Mutations in a minibinder designed against RimI

The target is the ribosomal protein S18 acetylase RimI from Jiangella.

Target sequence: MEIRATDPESDLARRCLSAFADELRVRFPEGFDDGDLVAARELVPPGGVLLVATADRGTGLACGAVRTIAPATGELRHMWVHPDARGQGLGRRLLGELEAHATTLGLTTLKLGTHAVLTEAVQLYRSAGYAGVEPYGDTPHVHHWFAKQLTQAADAP

Starting binder sequence: SSEEERKYRAFFLRNLIMFMQYQRGKFEDLMEEIEEKKEKGEISDEEVREKLRKFRRKMEEEFEDFLERVEERMEALQ

Computed backbone of the complex, before any changes:
């Protein structure tokens, strides 16, 4: 199993993001519009990154993204784990990799908003050191707002 | 100051490394596609050359965009 920065326009990424969107349409009473996905250009350096976890045969098991929303502040988006891969700590591993990539991008703070129905995501973020904060945006149907100060990596090239 | 300049240089280099890793990943995916099609007899040498030219043109476009965007972030961090 490998977690890798992935082209947001690749077939692999599109399949993962489609599965993410399909799940949100089912879980959100308000629905979910694919237009609410972050544009691919925001998910490539220096603006962001999309990570995909793959099985040995290239099957997408999870994805998650960071985009820059201020010079040193990033936002976590599109966190998804395939139903068959849940309960195995993959979401926590993916989050750790996203934080490492965010640090490399020069981000010192990560923020996110999430829907209250996603209780498993809320528990993940709290256990990973994210703290509840006041809303920093006006995105509809976001009920929980979180932030975390990133530990600076050792100053290595 | 000297420390400020070192921080900006490190910021640029870290983002450049991530950009190059992103491009390398895309190139590796393209080469895997090409190799699979060659094994199946589904691609000519000319088609391979065209795919590589398209990859280079796209990478050049993305690199110019990278330079513009990383400069914007460096200035905003002042």
């Amino acid at each position: 199993m490998e977690i890798r920065a992935t082209d947001p326009e690749s077939d692999l990424a599109r399949r993962c993001l489609s599965a993410f969107a399909d799940e949100l349409r089912v879980r959100f009473p308000e629905g979910f519009d694919d237009g609410d996905l972050v544009a691919a250009r925001e998910l490539v350096p220096p603006g962001g990154v999309l990570l995909v976890a793959t099985a040995d045969r290239g099957t997408g098991l999870a994805c998650g993204a960071v985009r820059t929303i201020a010079p040193a502040t990033g936002e976590l988006r599109h966190m998804w784990v395939h139903p068959d891969a849940r309960g195995q700590g993959l979401g926590r591993r993916l989050l750790g990799e996203l934080e490492a990539h965010a640090t490399t991008l020069g981000l010192t703070t990560l923020k996110l908003g999430t829907h209250a129905v996603l209780t498993e995501a809320v528990q993940l973020y709290r256990s990973a050191g994210y703290a509840g904060v006041e809303p920093y945006g006006d995105t509809p149907h976001v009920h929980h707002w979180f932030a975390k100060q990133l530990t600076q990596a050792a100053d290595a090239p | 100051s000297s420390e400020e300049e070192r921080k900006y240089r490190a910021f640029f280099l870290r983002n450049l490394i991530m950009f190059m890793q992103y491009q390398r990943g895309k190139f590796e995916d393209l080469m895997e596609e090409i190799e699979e099609k060659k094994e199946k007899g589904e691609i000519s040498d000319e088609e391979v050359r065209e795919k590589l030219r398209k990859f280079r043109r796209k990478m050049e476009e993305e690199f110019e965009d990278f330079l513009e965007r990383v400069e914007e972030r460096m200035e905003a961090l002042q």

All structures, and all judgments of whether a mutation strengthens, weakens or preserves binding, come from computation rather than measurement.

Introducing lysine 26 to arginine in the binder's first helix gives tighter predicted binding than the starting design. Lysine only rests against target Asp7, whereas arginine also forms a salt bridge with it, as does binder Lys58. Better pairing with this acidic loop residue probably explains the gain, and the mutant becomes the working design.

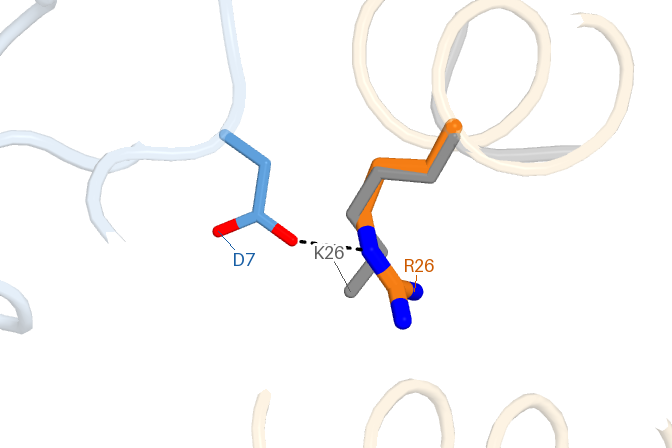
Lysine 26 to arginine beside target Asp7, with the old side chain gray, the new one orange and target residues blue. In every panel, a dashed line is a polar contact in that particular model; the discussion ignores those that don't recur across predictions.

The binder bearing glutamate 28 to arginine and glutamate 32 to alanine is predicted to engage the target more tightly than the working design. Neither glutamate had a stable target contact, and Ala32 makes none. Arg28 forms a salt bridge with target Glu2 and lies against the like-charged Arg4. The bridge is a plausible cause, though neither mutation is tested alone. Both are kept.

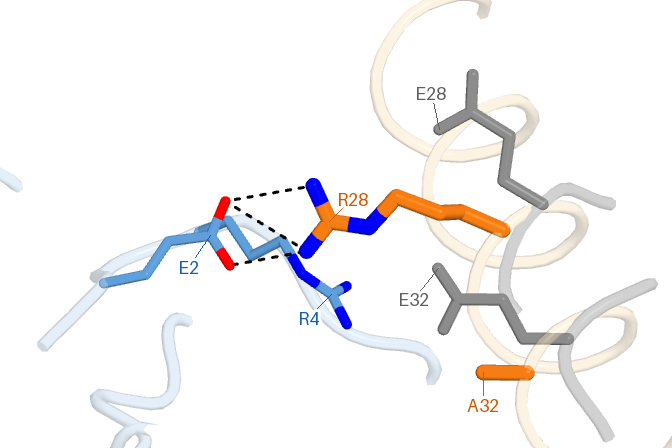
Glutamate 28 to arginine and glutamate 32 to alanine, with target Glu2 and Arg4.

With arginine 14 to glycine and valine 70 to isoleucine, the binder is predicted to perform about like the working design. Glycine gives up packing and a backbone hydrogen bond at target Thr104, while the larger Ile70 settles against target Pro46, which valine only grazed. The effects may cancel, or both may be small. Neither mutation is kept.

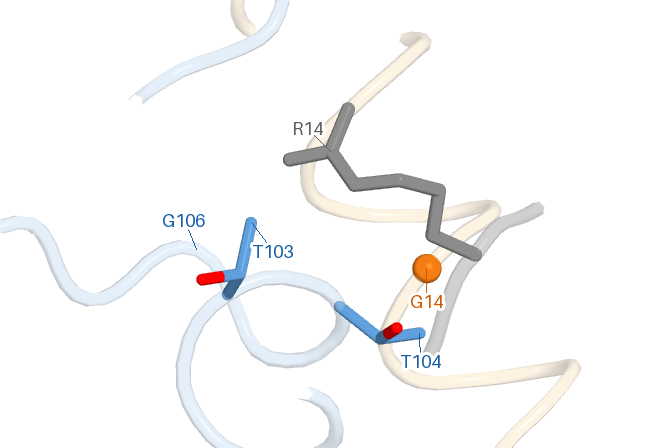
Arginine 14 to glycine, with target Thr103, Thr104 and Gly106.

The modelled interaction suffers greatly from arginine 69 to tyrosine, which is rejected. Despite their like charges, this second-helix arginine packed against target Arg41 and hydrogen-bonded to its backbone, while also touching Pro46. Tyrosine keeps Pro46 but leaves Arg41 for target Gly47 and the Leu105 backbone, and binder Asn15 loses its packing. The new contacts apparently cannot replace the hold on Arg41.

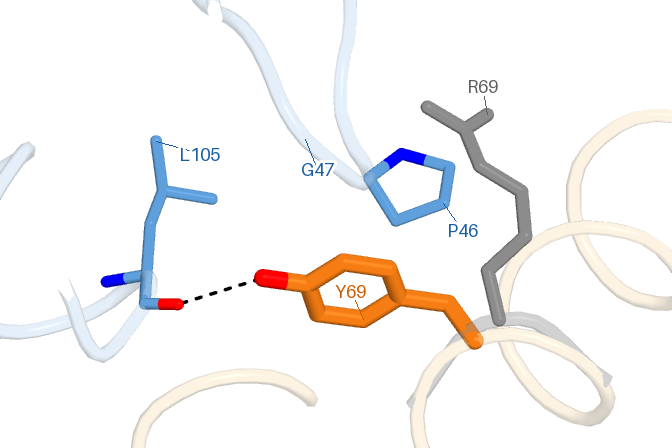
Arginine 69 to tyrosine near target Pro46, Gly47 and Leu105, with the old binder overlaid on the new pose.

Together, methionine 18 to valine and alanine 76 to phenylalanine push predicted binding sharply downward. The long, flexible Met18 lay among target Pro45, Val49, His101, Thr104 and Leu105, and the shorter valine no longer reaches His101. Phe76 loses alanine's contact with target Pro71. Either loss could be responsible, and both mutations are dropped.

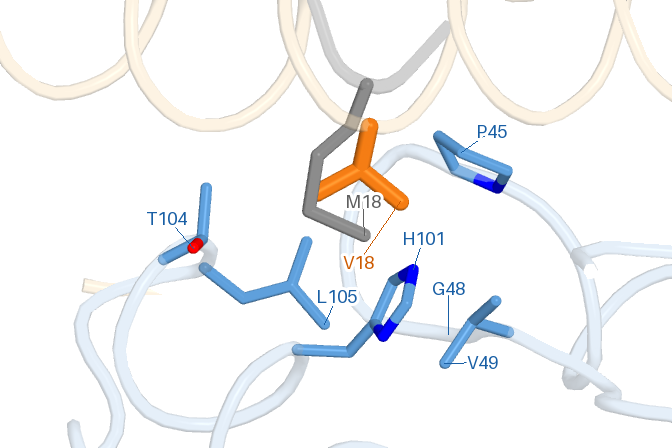
Methionine 18 to valine, with target Pro45, Gly48, Val49, His101, Thr104 and Leu105.

Introducing alanine 76 to tyrosine loosens predicted binding. Tyrosine still touches target Pro71, but the binder's neighboring Leu77 loses target Ala72, and its Asn15 loses target Leu105. A bulky ring may disturb the seating of the second helix on this loop, so alanine stays.

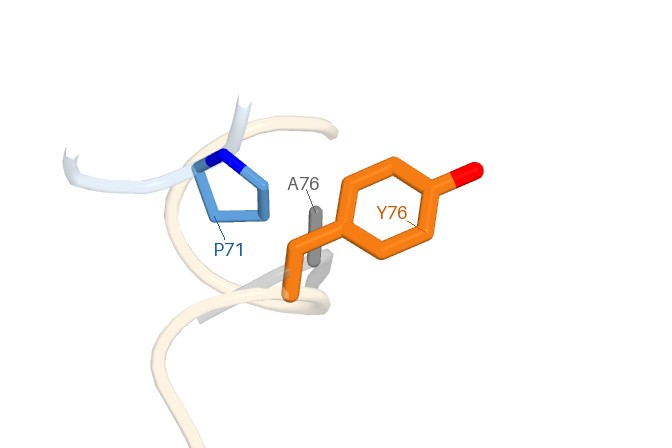
Alanine 76 to tyrosine, with target Pro71.

The mutant bearing valine 70 to alanine and leucine 77 to methionine is expected to bind less tightly than the working design. Position 70 only brushes target Pro46 in either form, but Met77 loses leucine's packing on target Pro71 and Ala72. That lost hydrophobic contact is the likelier cause, although it is not isolated. Neither mutation is retained.

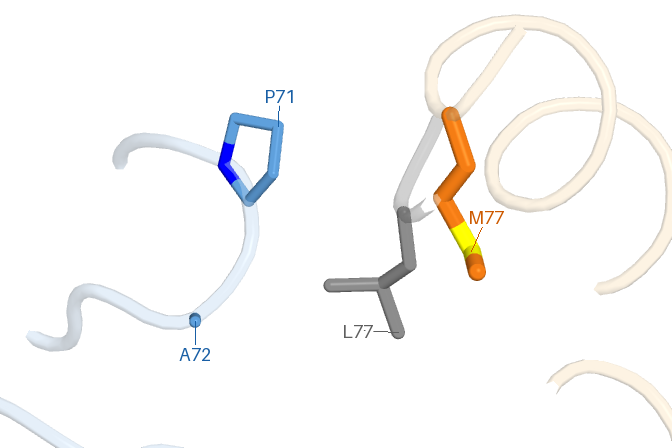
Leucine 77 to methionine, with target Pro71 and Ala72.

With tyrosine 22 to lysine and aspartate 65 to threonine, the binder falls far short of the working design, and no reliable bound arrangement is predicted. Tyr22 had covered target Thr6, Asp7, Val44 and Pro45, a surface that a slender, charged lysine would probably fill poorly. Neutral threonine cannot reproduce the salt bridge from Asp65 to target Arg41. The effects cannot be separated, and both mutations are discarded.

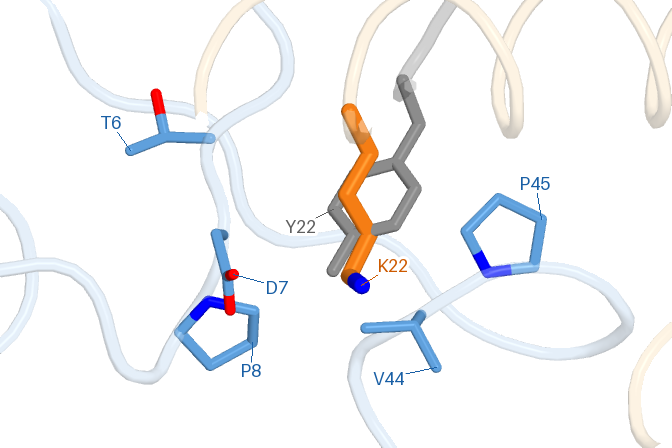
Tyrosine 22 to lysine, with target Thr6, Asp7, Pro8, Val44 and Pro45.

The predicted interaction suffers badly when arginine 69 to tyrosine is combined with leucine 77 to alanine. Tyr69 again leaves target Arg41, and the small Ala77 holds neither Pro71 nor Ala72 of the target. The binder shifts, and its Asp65 loses the bridge to Arg41. Because Tyr69 is so costly alone, the share due to Ala77 is unclear. Neither is kept.

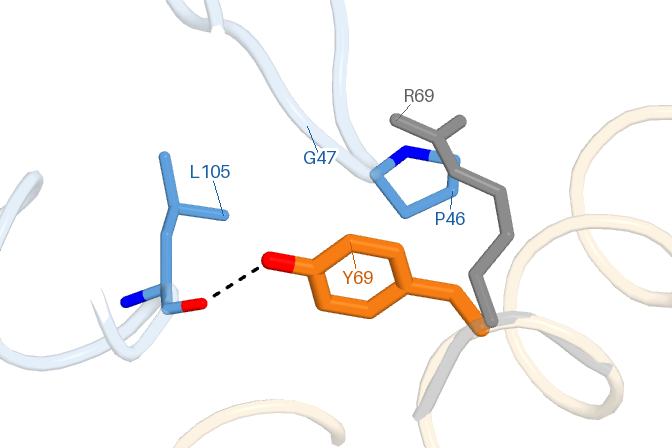
Arginine 69 to tyrosine near target Pro46, Gly47 and Leu105, with the old binder overlaid on the new pose.

Arginine 9 to leucine, alanine 10 to isoleucine and glycine 25 to asparagine jointly push predicted binding upward. Positions 9 and 10 have no lasting target contact before or after. Gly25 scarcely reached target Arg4, whereas asparagine packs against it and hydrogen-bonds to the backbone of target Ala5. A polar side chain seems to suit this strand, though the other mutations may contribute indirectly. All three enter the working design.

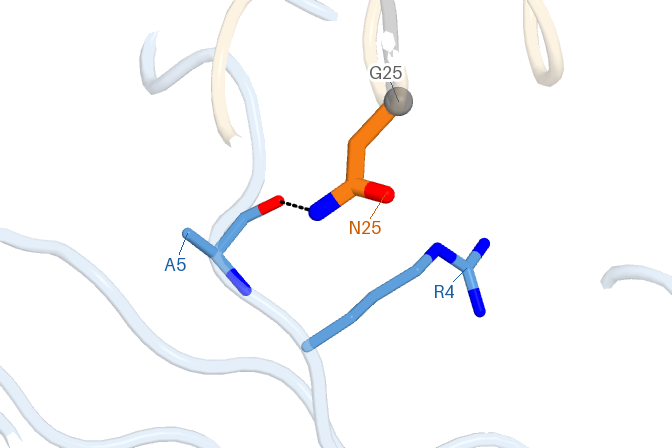
Glycine 25 to asparagine, with target Arg4 and Ala5.

Introducing phenylalanine 19 to leucine and lysine 58 to aspartate weakens predicted binding. Position 19 only skims target Val44 and Pro45 with either side chain. Lys58, however, formed salt bridges with target Asp7 and Glu9, and aspartate makes no stable contact. Reversing the charge beside this acidic loop is the more probable cause. The pair is dropped.

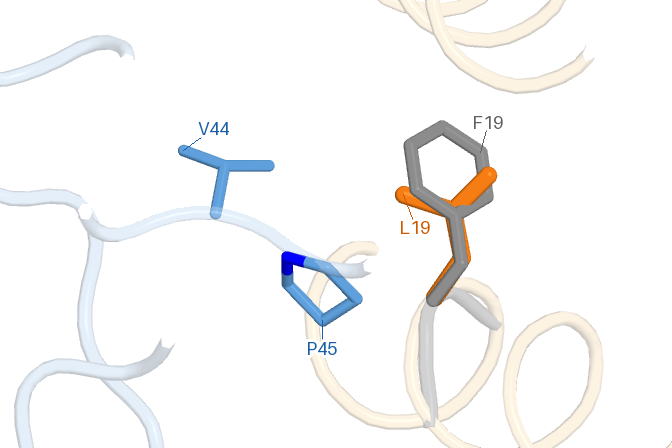
Phenylalanine 19 to leucine, with target Val44 and Pro45.

The binder bearing asparagine 15 to lysine and lysine 58 to arginine is predicted to hold the target less tightly than the working design. Arg58 preserves both salt bridges. Lys15 gains backbone hydrogen bonds to target Pro46 and Leu105 but loses asparagine's packing on Leu105, and binder Arg73 loses its own bond to Pro46. The longer lysine may compete with Arg73, though it is not tested alone. Neither mutation is adopted.

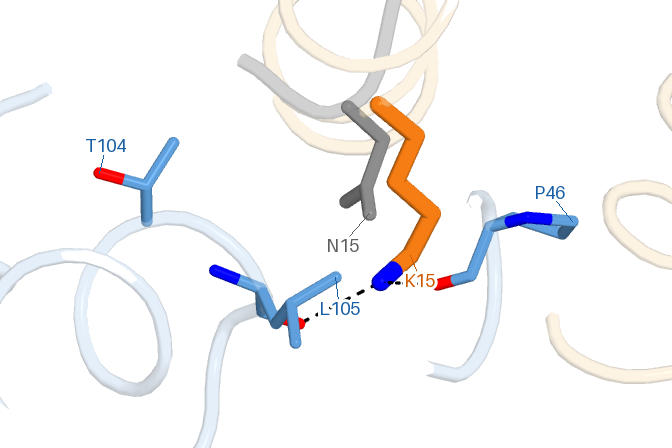
Asparagine 15 to lysine, with target Pro46, Thr104 and Leu105.

With arginine 73 to isoleucine, the binder greatly underperforms the working design in the prediction. Arginine hydrogen-bonded to the backbones of target Pro46, Pro71 and Leu105 and rested on Thr68, linking separate stretches of the chain. Isoleucine only packs against Pro46. Its side chain cannot donate hydrogen bonds, which probably explains the loss, and Arg73 stays.

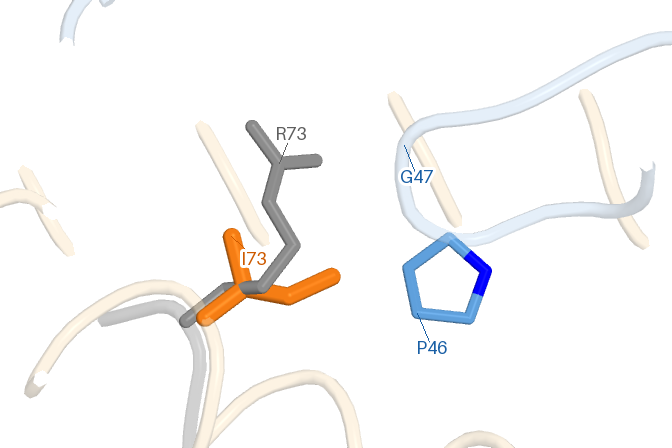
Arginine 73 to isoleucine near target Pro46 and Gly47, with the old binder overlaid on the new pose.

The computed interaction suffers in the mutant combining arginine 26 to lysine, valine 70 to leucine and alanine 76 to glutamate. Lys26 loses the salt bridge to target Asp7, and Glu76 hardly reaches target Pro71, although Leu70 gains packing on target Pro46. The result agrees with the earlier preference for Arg26 without isolating it. None of these mutations is kept.

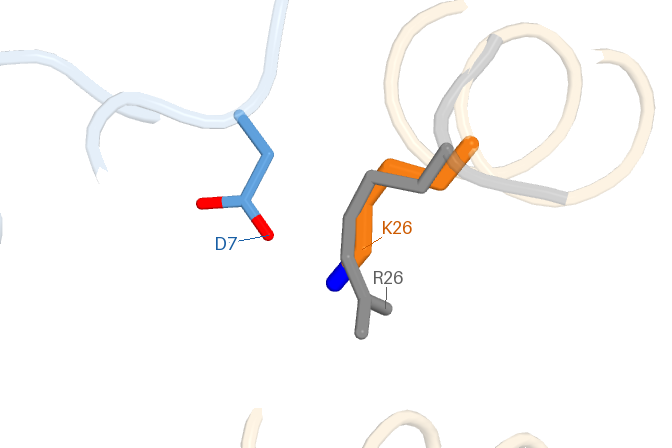
Arginine 26 to lysine, with target Asp7.

Phenylalanine 66 to serine drives predicted binding steeply downward and is rejected. Serine still touches target Pro46, but offers a small polar group in place of an aromatic face. Binder Asn15, Met18 and Asp65 also lose contact with target Leu105, Val49 and Arg41, respectively, suggesting that the ring supports the wider interface.

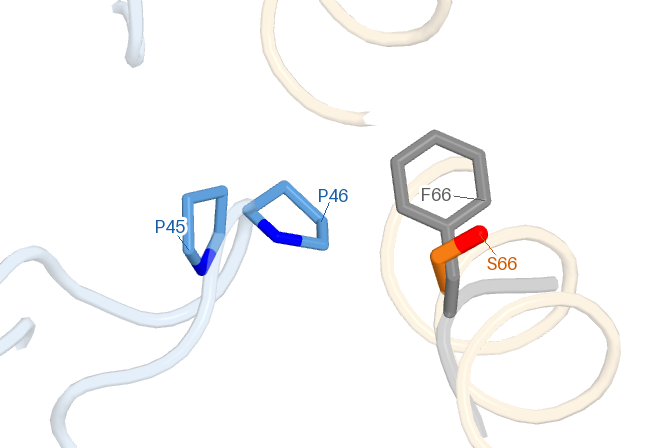
Phenylalanine 66 to serine, with target Pro45 and Pro46.

Introducing phenylalanine 66 to isoleucine also gives much looser predicted binding. Isoleucine keeps target Pro46 and adds Pro45, but binder Phe11 loses target Gly106, and binder Asn15 loses Pro46 and Leu105. Hydrophobicity alone seems insufficient here. Both substitutions point to a need for the ring's size and flat shape, and Phe66 stays.

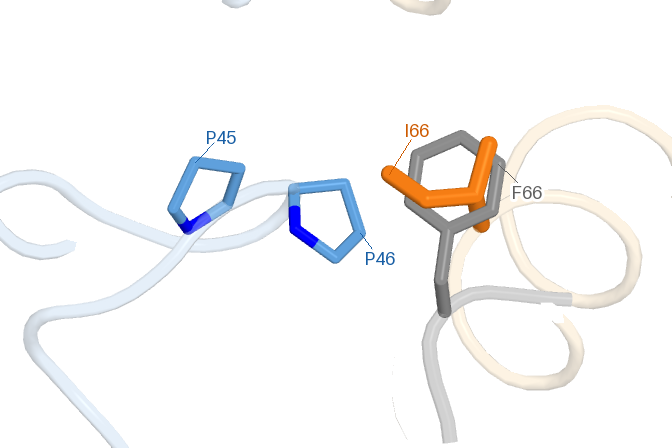
Phenylalanine 66 to isoleucine, with target Pro45 and Pro46.

The binder bearing aspartate 29 to arginine and leucine 77 to asparagine is predicted to engage the target far less tightly than the working design. Arg29 trades aspartate's salt bridge with target Arg4 for packing and a hydrogen bond at target Thr6, and binder Arg28 loses its bridge to target Glu2. The polar Asn77 keeps target Pro71 but loses Ala72. Disrupted charge pairing and reduced packing may both contribute, and neither mutation is kept.

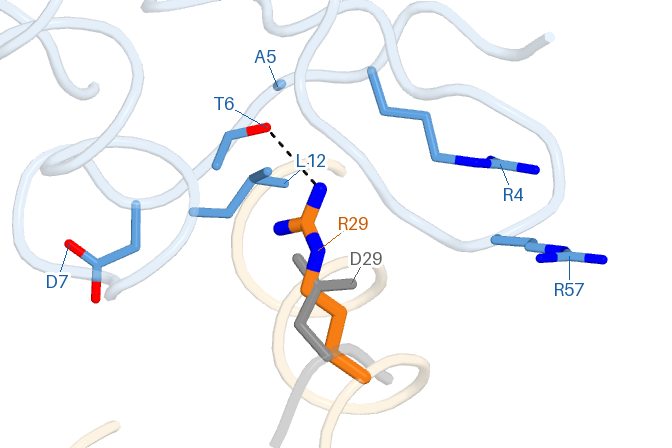
Aspartate 29 to arginine, with target Arg4, Ala5, Thr6, Asp7, Leu12 and Arg57.

The best design overall carries Leu9, Ile10, Asn25, Arg26, Arg28 and Ala32. It is predicted to bind far better than the starting design, with a confidently modelled interface.

Final binder sequence: SSEEERKYLIFFLRNLIMFMQYQRNRFRDLMAEIEEKKEKGEISDEEVREKLRKFRRKMEEEFEDFLERVEERMEALQ

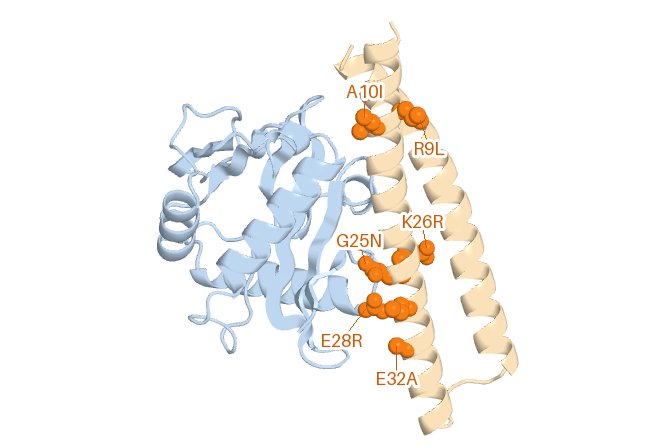
The final complex, with the target pale blue, the binder pale orange and the side chains that differ from the start as orange spheres.

The predictions favor a binder that packs closely around the target's Pro45 and Pro46 loop, with a long hydrophobic Met18, aromatic Tyr22 and Phe66, and a compact Asn15. They favor arginines at binder positions 69 and 73 to hydrogen-bond to the target backbone, and a small Ala76 beside a hydrophobic Leu77 at the target's Pro71 loop. Charges are best matched locally: binder Arg26 with target Asp7, Lys58 with Asp7 and Glu9, Arg28 with Glu2, Asp29 with Arg4, and Asp65 with Arg41. Binder Asn25 adds a polar contact to the backbone of target Ala5.

The clearest things to avoid, each supported by single mutations, are replacing Phe66 with a smaller nonaromatic residue, exchanging Arg69 or Arg73 for an uncharged side chain, and placing a bulky ring at position 76. Combined mutants also argue, less conclusively, against reversing the charge at binder position 29 or 58 and against replacing Asn15, Met18, Tyr22, Asp65 or Leu77.